Engineer: A tyrosine sits among glutamates and leucines on a helical face of our target, a PTS EIIA type-4 domain-containing protein from Bacilli.

The target sequence is: MIAILVGSHGNYAKEALKSAEMVIGEQKNTAYFTLTEMMDLSMTIEAAEVAYQSLDKETGTLILTDIVGGTPTNVATVLKKKGKNISLLAGFNMPLLLEALLNREQELEELVVYLKELFEGTLTEII

The starting nanobody is: QVQLVESGGGLVQPGGSLRLSCAASGSTSDLISMGWYRQAPGEQRESVASMYKSGTTYYADSVKGRFTISRDNAKNTVALQMNSLKPEDTAVYYCHADTREFFRRLRYWGQGTQVTVSS

In silico complex, binder last:
């Protein structure tokens, strides 16, 4: 099962995972890391590494972060460079997170292609 | 519901070529992708290639450069051109078509087509 690591400024990642589990039930092989106001880059890297090491990485790891160019994404980039079979997407939303969690039986690279194709359909105007 | 009609397959020597075809019918307005998985005896079904509505493709590493998925724009039909076939490509090939309902992916499968690569 593909591991999912979610990183964010503040509690966004933690609460996104909790909200996803309200919709689809408990999800295994997930973790999160948080940048708080009191953390520097080094502390955030360490927190992310601890979260990453708690995962079963046999079938790969997908990292989702809140915004491109933010500290959580920079931290995730460091993890990706050091680790094996890691993909990183920045700028997730709730529909994307739900689909990532529900489609973990695929190869990691296939899941990434699917999620990128999905993304434009995740924002819907209700008429 | 989506129905899939597969064709192609057969026996070929190593280095040979085959072309698989798959046509979707029924409730096809919500199709987001079509493609192939394969299953060798005693193994799990594995992804081979996929094509999305946008034209984006995915290929498994084991088939990149040898297999090409293409689409007939008019008919919800995809084809898999398989070149430079190896004994390791021997499997039952299953066409799939995917639709999406809210945040759930629904997948439909064809009956499967045997491909055998053997001297």
């Amino acid at each position: 099962m593909i591991a999912i690591l979610v990183g964010s400024h503040g509690n966004y990642a933690k609460e996104a995972l909790k909200s996803a589990e309200m919709v689809i039930g408990e999800q295994k092989n997930t973790a999160y890391f948080t940048l708080t106001e009191m953390m520097d880059l080094s502390m955030t890297i360490e927190a992310a590494e601890v979260a990453y090491q708690s995962l079963d990485k046999e079938t790969g790891t997908l990292i989702l972060t809140d915004i491109v160019g933010g500290t959580p994404t920079n931290v995730a980039t460091v993890l990706k460079k050091k680790g094996k079979n890691i993909s990183l997407l920045a700028g997730f939303n709730m529909p994307l997170l739900l689909e990532a969690l529900l489609n973990r039986e695929q190869e990691l690279e296939e899941l990434v292609v699917y999620l990128k194709e999905l993304f434009e359909g995740t924002l819907t105007e209700i008429i | 519901q989506v129905q899939l009609v597969e064709s192609g397959g057969g026996l070929v020597q190593p280095g040979g070529s085959l072309r698989l075809s798959c046509a979707a019918s029924g409730s096809t307005s919500d199709l987001i992708s079509m493609g192939w998985y394969r299953q060798a005896p005693g193994e799990q079904r594995e992804s081979v290639a996929s094509m999305y509505k946008s034209g984006t493709t995915y290929y498994a590493d084991s088939v990149k450069g040898r297999f090409t998925i293409s689409r007939d724009n008019a008919k919800n039909t995809v084809a898999l051109q398989m070149n430079s076939l190896k004994p390791e490509d021997t499997a039952v090939y299953y066409c799939h078509a995917d639709t999406r309902e809210f945040f759930r992916r629904l997948r439909y499968w064809g009956q499967g087509t045997q491909v055998t690569v053997s001297s």

Numbering each chain sequentially, how do they meet?

Analyst: That tyrosine, target Tyr114, lies against binder Ile32, Tyr52 and Arg105. In the binder's CDR2, Ser54 and Thr56 hydrogen-bond to target Glu117, while Tyr58 rests on target Glu109 and Glu110. In CDR3, Arg100 forms a salt bridge with target Glu99, and Phe103 covers a hydrophobic patch of target Val23, Ile24, Leu98 and Leu102. Every structure and outcome here is computed rather than measured.

Engineer: Each round alters the parent, the best binder so far. Would glycine in place of Ser54 and aspartate in place of Phe102 strengthen its grip?

Analyst: No, the predicted grip weakens. Glycine lacks the hydroxyl that bonded to target Glu117. Binder Phe103 also shifts from target Val23 and Ile24 toward Pro95 and Glu99. Either substitution could be responsible.

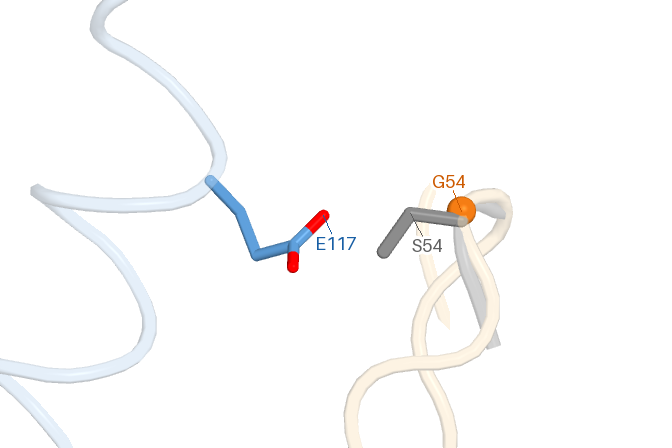
Glycine in place of Ser54 beside target Glu117, with the old side chain gray, the new orange and the target blue. In every panel, a dashed line is a polar contact in that particular model; the description keeps to bonds found in a majority of the models.

Engineer: Tag alanine in place of Ser50 with histidine in place of Phe103: better, worse or tie.

Analyst: Far worse, by prediction. The more polar histidine gives up the packing on the hydrophobic patch, a plausible cause, though alanine also loses a light touch on target Glu110.

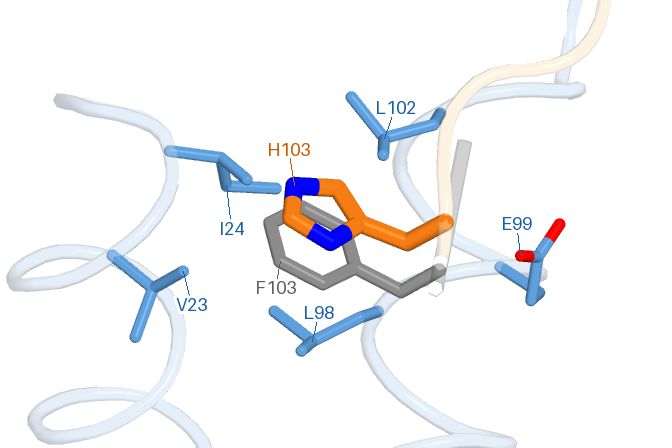
Histidine in place of Phe103, with target Val23, Ile24, Leu98 and Leu102.

Engineer: Do phenylalanine in place of both Ile32 and Tyr52, and leucine in place of Phe102, improve or spoil binding?

Analyst: They are predicted to spoil it. Binder Phe32 reaches beyond target Tyr114 to Glu117 and Leu118, and binder Phe52 keeps the old packing. However, binder Leu102 has no lasting contact, and Arg105 moves its hydrogen bond from target Gln106 to Asn103. None of this clearly explains the loss.

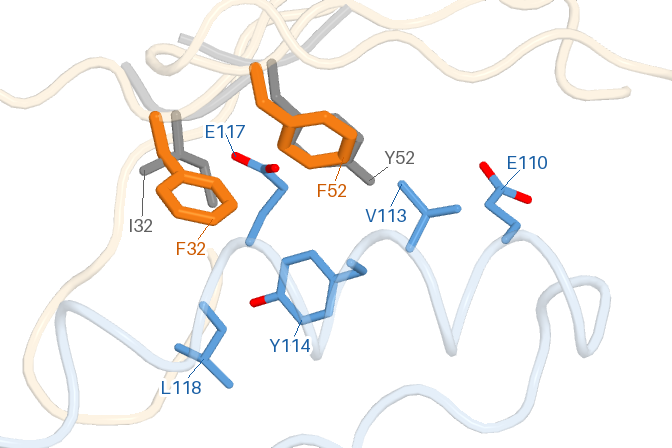
Phenylalanine in place of Ile32 and Tyr52, with target Val113, Tyr114, Glu117 and Leu118.

Engineer: Would phenylalanine in place of both Tyr52 and Tyr58, with lysine in place of Arg105, strengthen binding?

Analyst: No, modelled binding weakens greatly. Both rings keep their packing, and lysine still reaches target Asn103, Gln106 and Tyr114. The cost may be indirect: binder Ser47 loses its hydrogen bond to target Glu110, and binder Phe103 slips off target Val23.

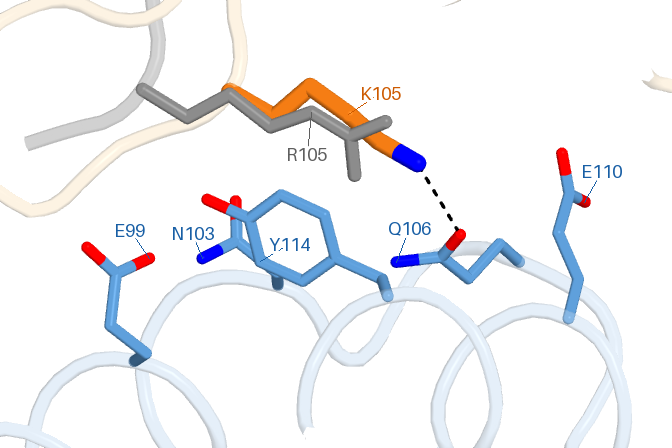
Lysine in place of Arg105, with target Asn103, Gln106 and Tyr114.

Engineer: Better, worse or tie: asparagine in place of Tyr52, glycine of Ser54, valine of Tyr58 and lysine of Arg105?

Analyst: Predicted far worse, with no reliable placement on the target. Removing the rings that covered the target helix between Glu109 and Glu117 probably contributes.

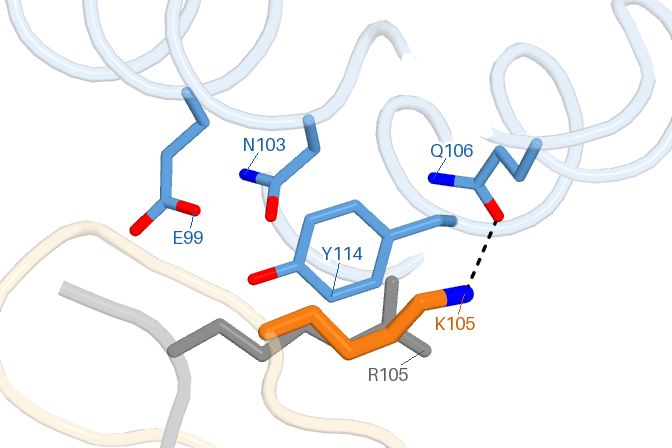
Lysine in place of Arg105, with target Glu99, Asn103, Gln106 and Tyr114.

Engineer: Do phenylalanine in place of Ile32, threonine of Ser54 and alanine of Thr57 help or hurt?

Analyst: They help predicted binding, and this becomes the parent. Binder Phe32 again spans target Tyr114, Glu117 and Leu118. Threonine keeps the hydrogen bond to Glu117 and, with its extra methyl, adds packing. Binder position 57 stays out of contact. Fuller coverage of the helix seems the likely benefit.

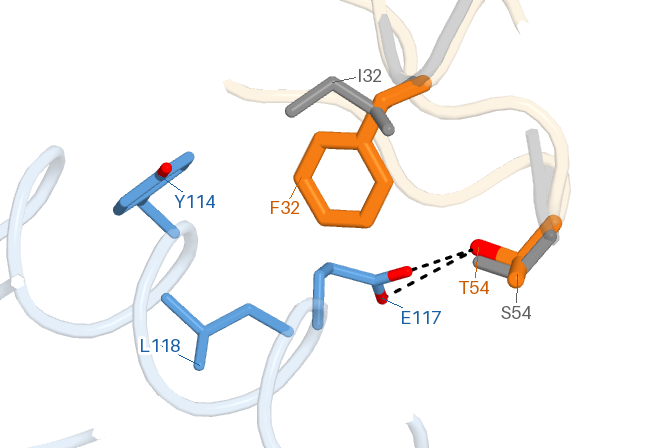
Phenylalanine in place of Ile32 and threonine of Ser54, with target Tyr114, Glu117 and Leu118.

Engineer: Would threonine in place of Ser33, serine of Thr56 and tyrosine of Phe103 tighten the grip?

Analyst: No, the computed grip loosens. Serine preserves the contacts with target Glu117, and binder position 33 has no steady partner. Tyrosine gains a backbone hydrogen bond to target Glu99 but holds only Leu98 of the patch, which may outweigh new packing by binder Phe102.

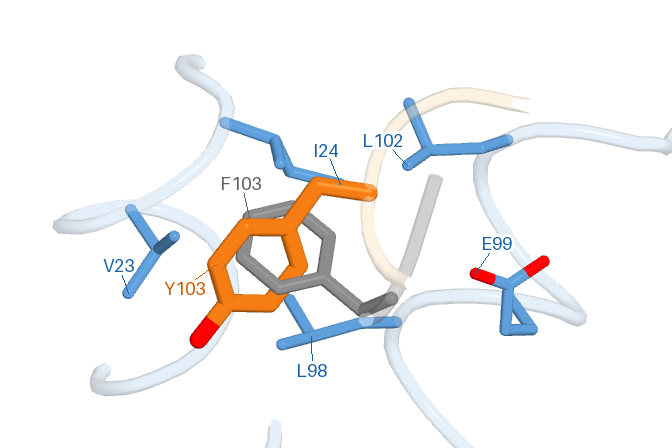
Tyrosine in place of Phe103, with target Val23, Ile24, Leu98, Glu99 and Leu102.

Engineer: Tag valine in place of Thr28 with threonine in place of Ser33.

Analyst: Better in the prediction, so both carry forward. Binder Thr33 now brushes target Tyr114, while position 28 still makes no steady contact. So small a change hardly explains the gain.

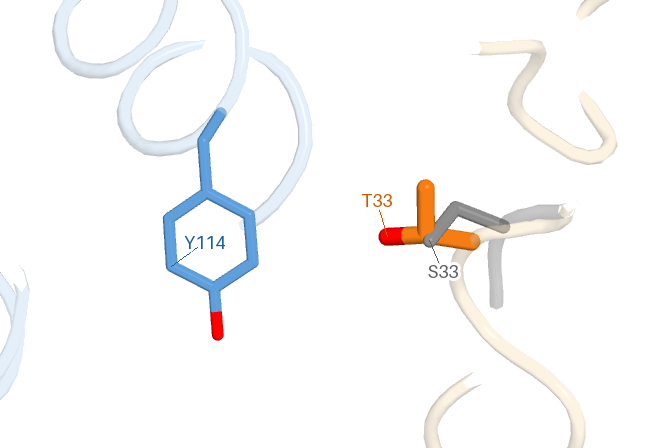
Threonine in place of Ser33, with target Tyr114.

Engineer: Do histidine in place of Tyr58, lysine of Arg100, and leucine of both Phe103 and Arg105 improve or spoil binding?

Analyst: They spoil predicted binding badly, leaving the pose uncertain. Leucine's side chain cannot reproduce binder Arg105's hydrogen bonds to target Asn103 and Gln106, one of several possible causes.

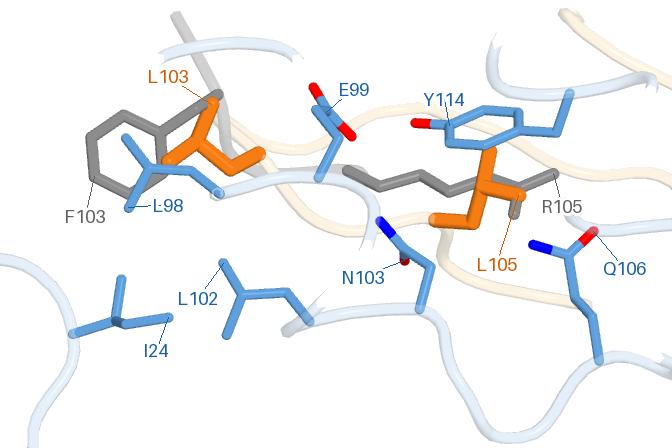
Leucine in place of Phe103 and Arg105, with target Leu98, Leu102, Gln106 and Tyr114.

Engineer: Would isoleucine in place of Thr33, serine of Thr54, methionine of Thr56 and asparagine of Arg105 strengthen binding?

Analyst: No, expected binding is much weaker, and no dependable complex emerges. Methionine removes a hydroxyl partner for target Glu117, and asparagine probably lacks arginine's reach toward target Gln106.

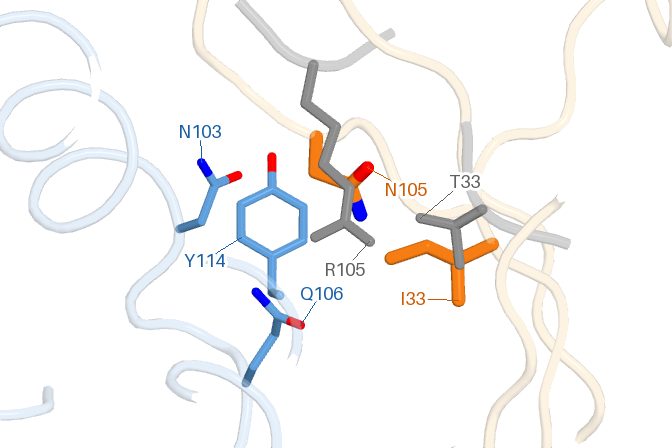
Asparagine in place of Arg105 and isoleucine of Thr33, with target Asn103, Gln106 and Tyr114.

Engineer: Better, worse or tie: lysine in place of Phe32, valine of Thr33, phenylalanine of Tyr58 and leucine of Phe103?

Analyst: Far worse as modelled, with new contacts too uncertain to read. A charge where binder Phe32 met target Leu118, and a smaller side chain over the hydrophobic patch, could both cost packing.

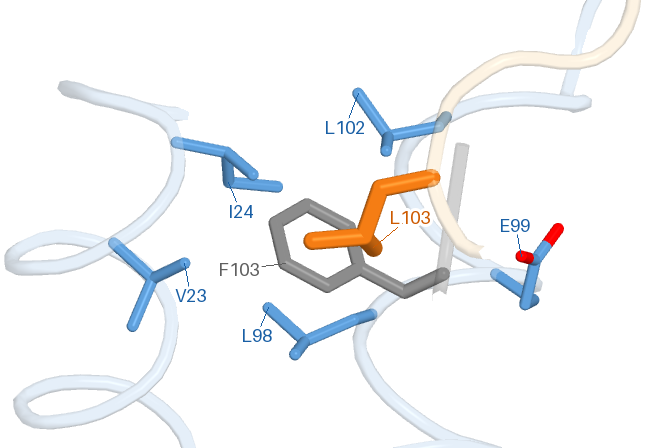
Leucine in place of Phe103, with target Val23, Ile24, Leu98 and Leu102.

Engineer: Do tyrosine in place of both Phe32 and Arg100, valine of Tyr58 and isoleucine of Arg104 help or hurt?

Analyst: They hurt predicted binding severely, and the placement is unresolved. Losing both arginines removes positive charge near target Glu99, including the salt bridge, which plausibly matters on this acidic surface.

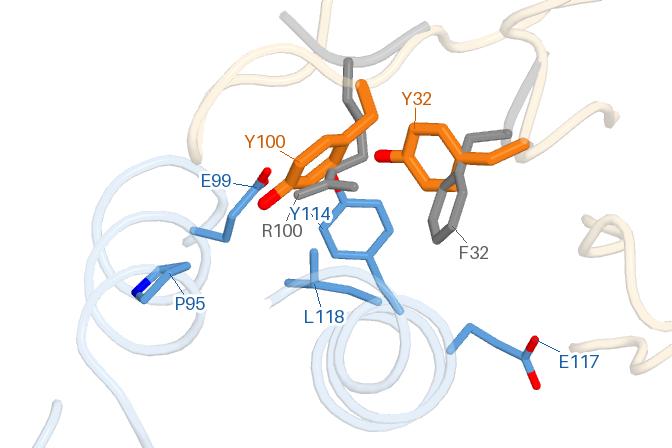
Tyrosine in place of Arg100 and Phe32, overlaid on the parent's pose, with target Glu99, Tyr114 and Leu118.

Engineer: Would lysine in place of Tyr58, tryptophan of Phe102 and glycine of Arg107 strengthen the grip?

Analyst: No, the computed grip is far weaker, without a trustworthy pose. Lysine might seem suited to target Glu109 and Glu110, but charge may not replace a ring lying against them. The other replaced residues made only glancing contacts, though they may shape CDR3.

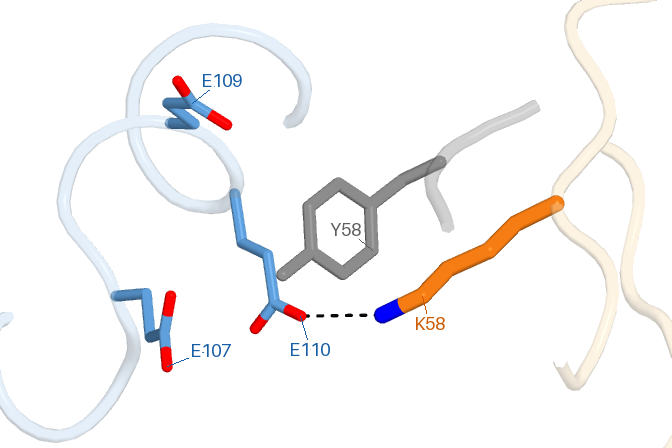
Lysine in place of Tyr58, with target Glu107, Glu109 and Glu110.

Engineer: Tag methionine in place of Phe32, lysine of Tyr52, arginine of Thr56 and leucine of Phe103.

Analyst: Predicted far worse, with no settled arrangement. Aromatic rings disappear from both target Tyr114 and the hydrophobic patch, and positive charge at positions that faced target Glu117 apparently cannot compensate.

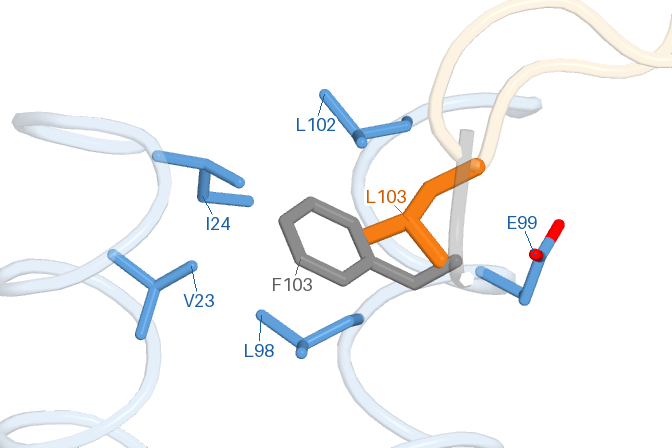
Leucine in place of Phe103, with target Val23, Ile24, Leu98 and Leu102.

Engineer: Do serine in place of Thr56, valine of Glu101, tyrosine of Phe103 and histidine of Arg107 improve or spoil binding?

Analyst: They improve predicted binding, giving a new parent. Serine keeps its hold on target Glu117, and this time tyrosine covers the whole hydrophobic patch, so its fit seems to depend on its surroundings. Binder Val101 and His107 have no steady target partner. They may influence the loop's shape, and removing a glutamate may ease repulsion from the acidic target.

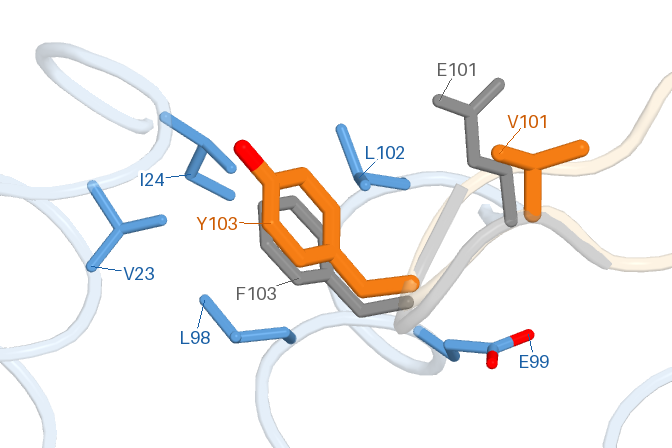
Tyrosine in place of Phe103 and valine of Glu101, with target Val23, Ile24, Leu98 and Leu102.

Engineer: Would glycine in place of Ser50 and asparagine in place of Tyr58 strengthen binding?

Analyst: No, modelled binding falls sharply, and the pose is unreliable. Asparagine offers target Glu109 and Glu110 much less surface than tyrosine, and glycine may loosen CDR2.

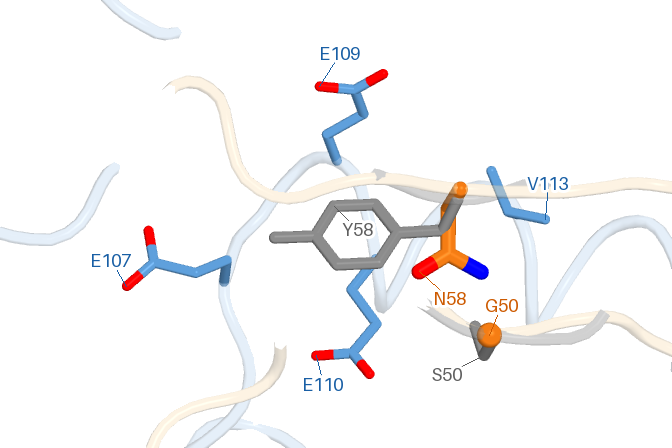
Asparagine in place of Tyr58 and glycine of Ser50, overlaid on the parent's pose, with target Glu109 and Glu110.

Engineer: Better, worse or tie: leucine in place of Thr54, valine of Ser56 and histidine of Tyr58?

Analyst: Far worse by prediction, with no convincing complex. Both hydroxyls that bonded to target Glu117 are gone, a likely cost that cannot be separated from losing the tyrosine.

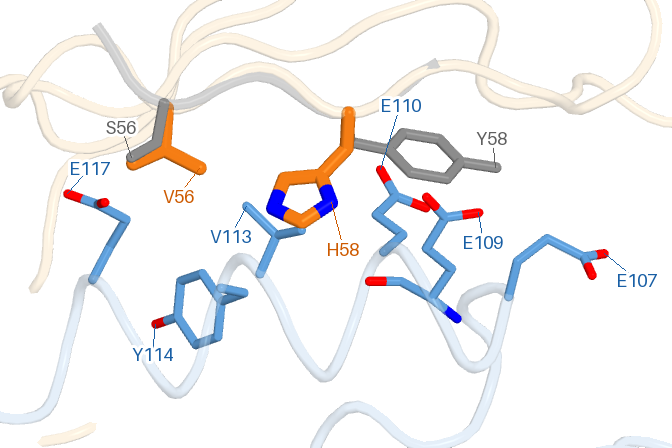
Histidine in place of Tyr58 and valine of Ser56, overlaid on the parent's pose, with target Glu109, Glu110 and Glu117.

Engineer: Which design is best overall?

Analyst: The parent carrying Val28, Phe32, Thr33, Thr54, Ser56, Ala57, Val101, Tyr103 and His107. Its interface is confidently modelled, and its predicted binding is far better than the starting nanobody's.

Its sequence is: QVQLVESGGGLVQPGGSLRLSCAASGSVSDLFTMGWYRQAPGEQRESVASMYKTGSAYYADSVKGRFTISRDNAKNTVALQMNSLKPEDTAVYYCHADTRVFYRRLHYWGQGTQVTVSS

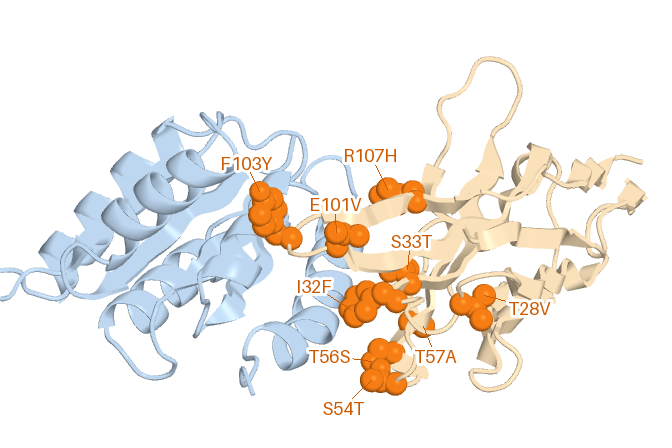
The final complex, with the target pale blue, the binder pale orange and side chains that differ from the start as orange spheres.

Engineer: What does this target want from a binder?

Analyst: The predictions favor aromatic rings along the target helix: binder Phe32 and Tyr52 around target Tyr114, and binder Tyr58 on target Glu109 and Glu110. They favor small hydroxyl side chains at binder positions 54 and 56 for target Glu117, and phenylalanine or, in a suitable loop, tyrosine at 103 for the hydrophobic patch. Binder Arg100 pairs with target Glu99, while binder Arg105 bonds to target Asn103 and Gln106.

They disfavor every variant that replaces binder Tyr52, Tyr58, Arg100 or Arg105, removes the hydroxyl at 54 or 56, or puts leucine or histidine at 103. Trading rings for lysine also fares poorly, despite the target's acidity. Because the substitutions come in groups, each preference remains an inference.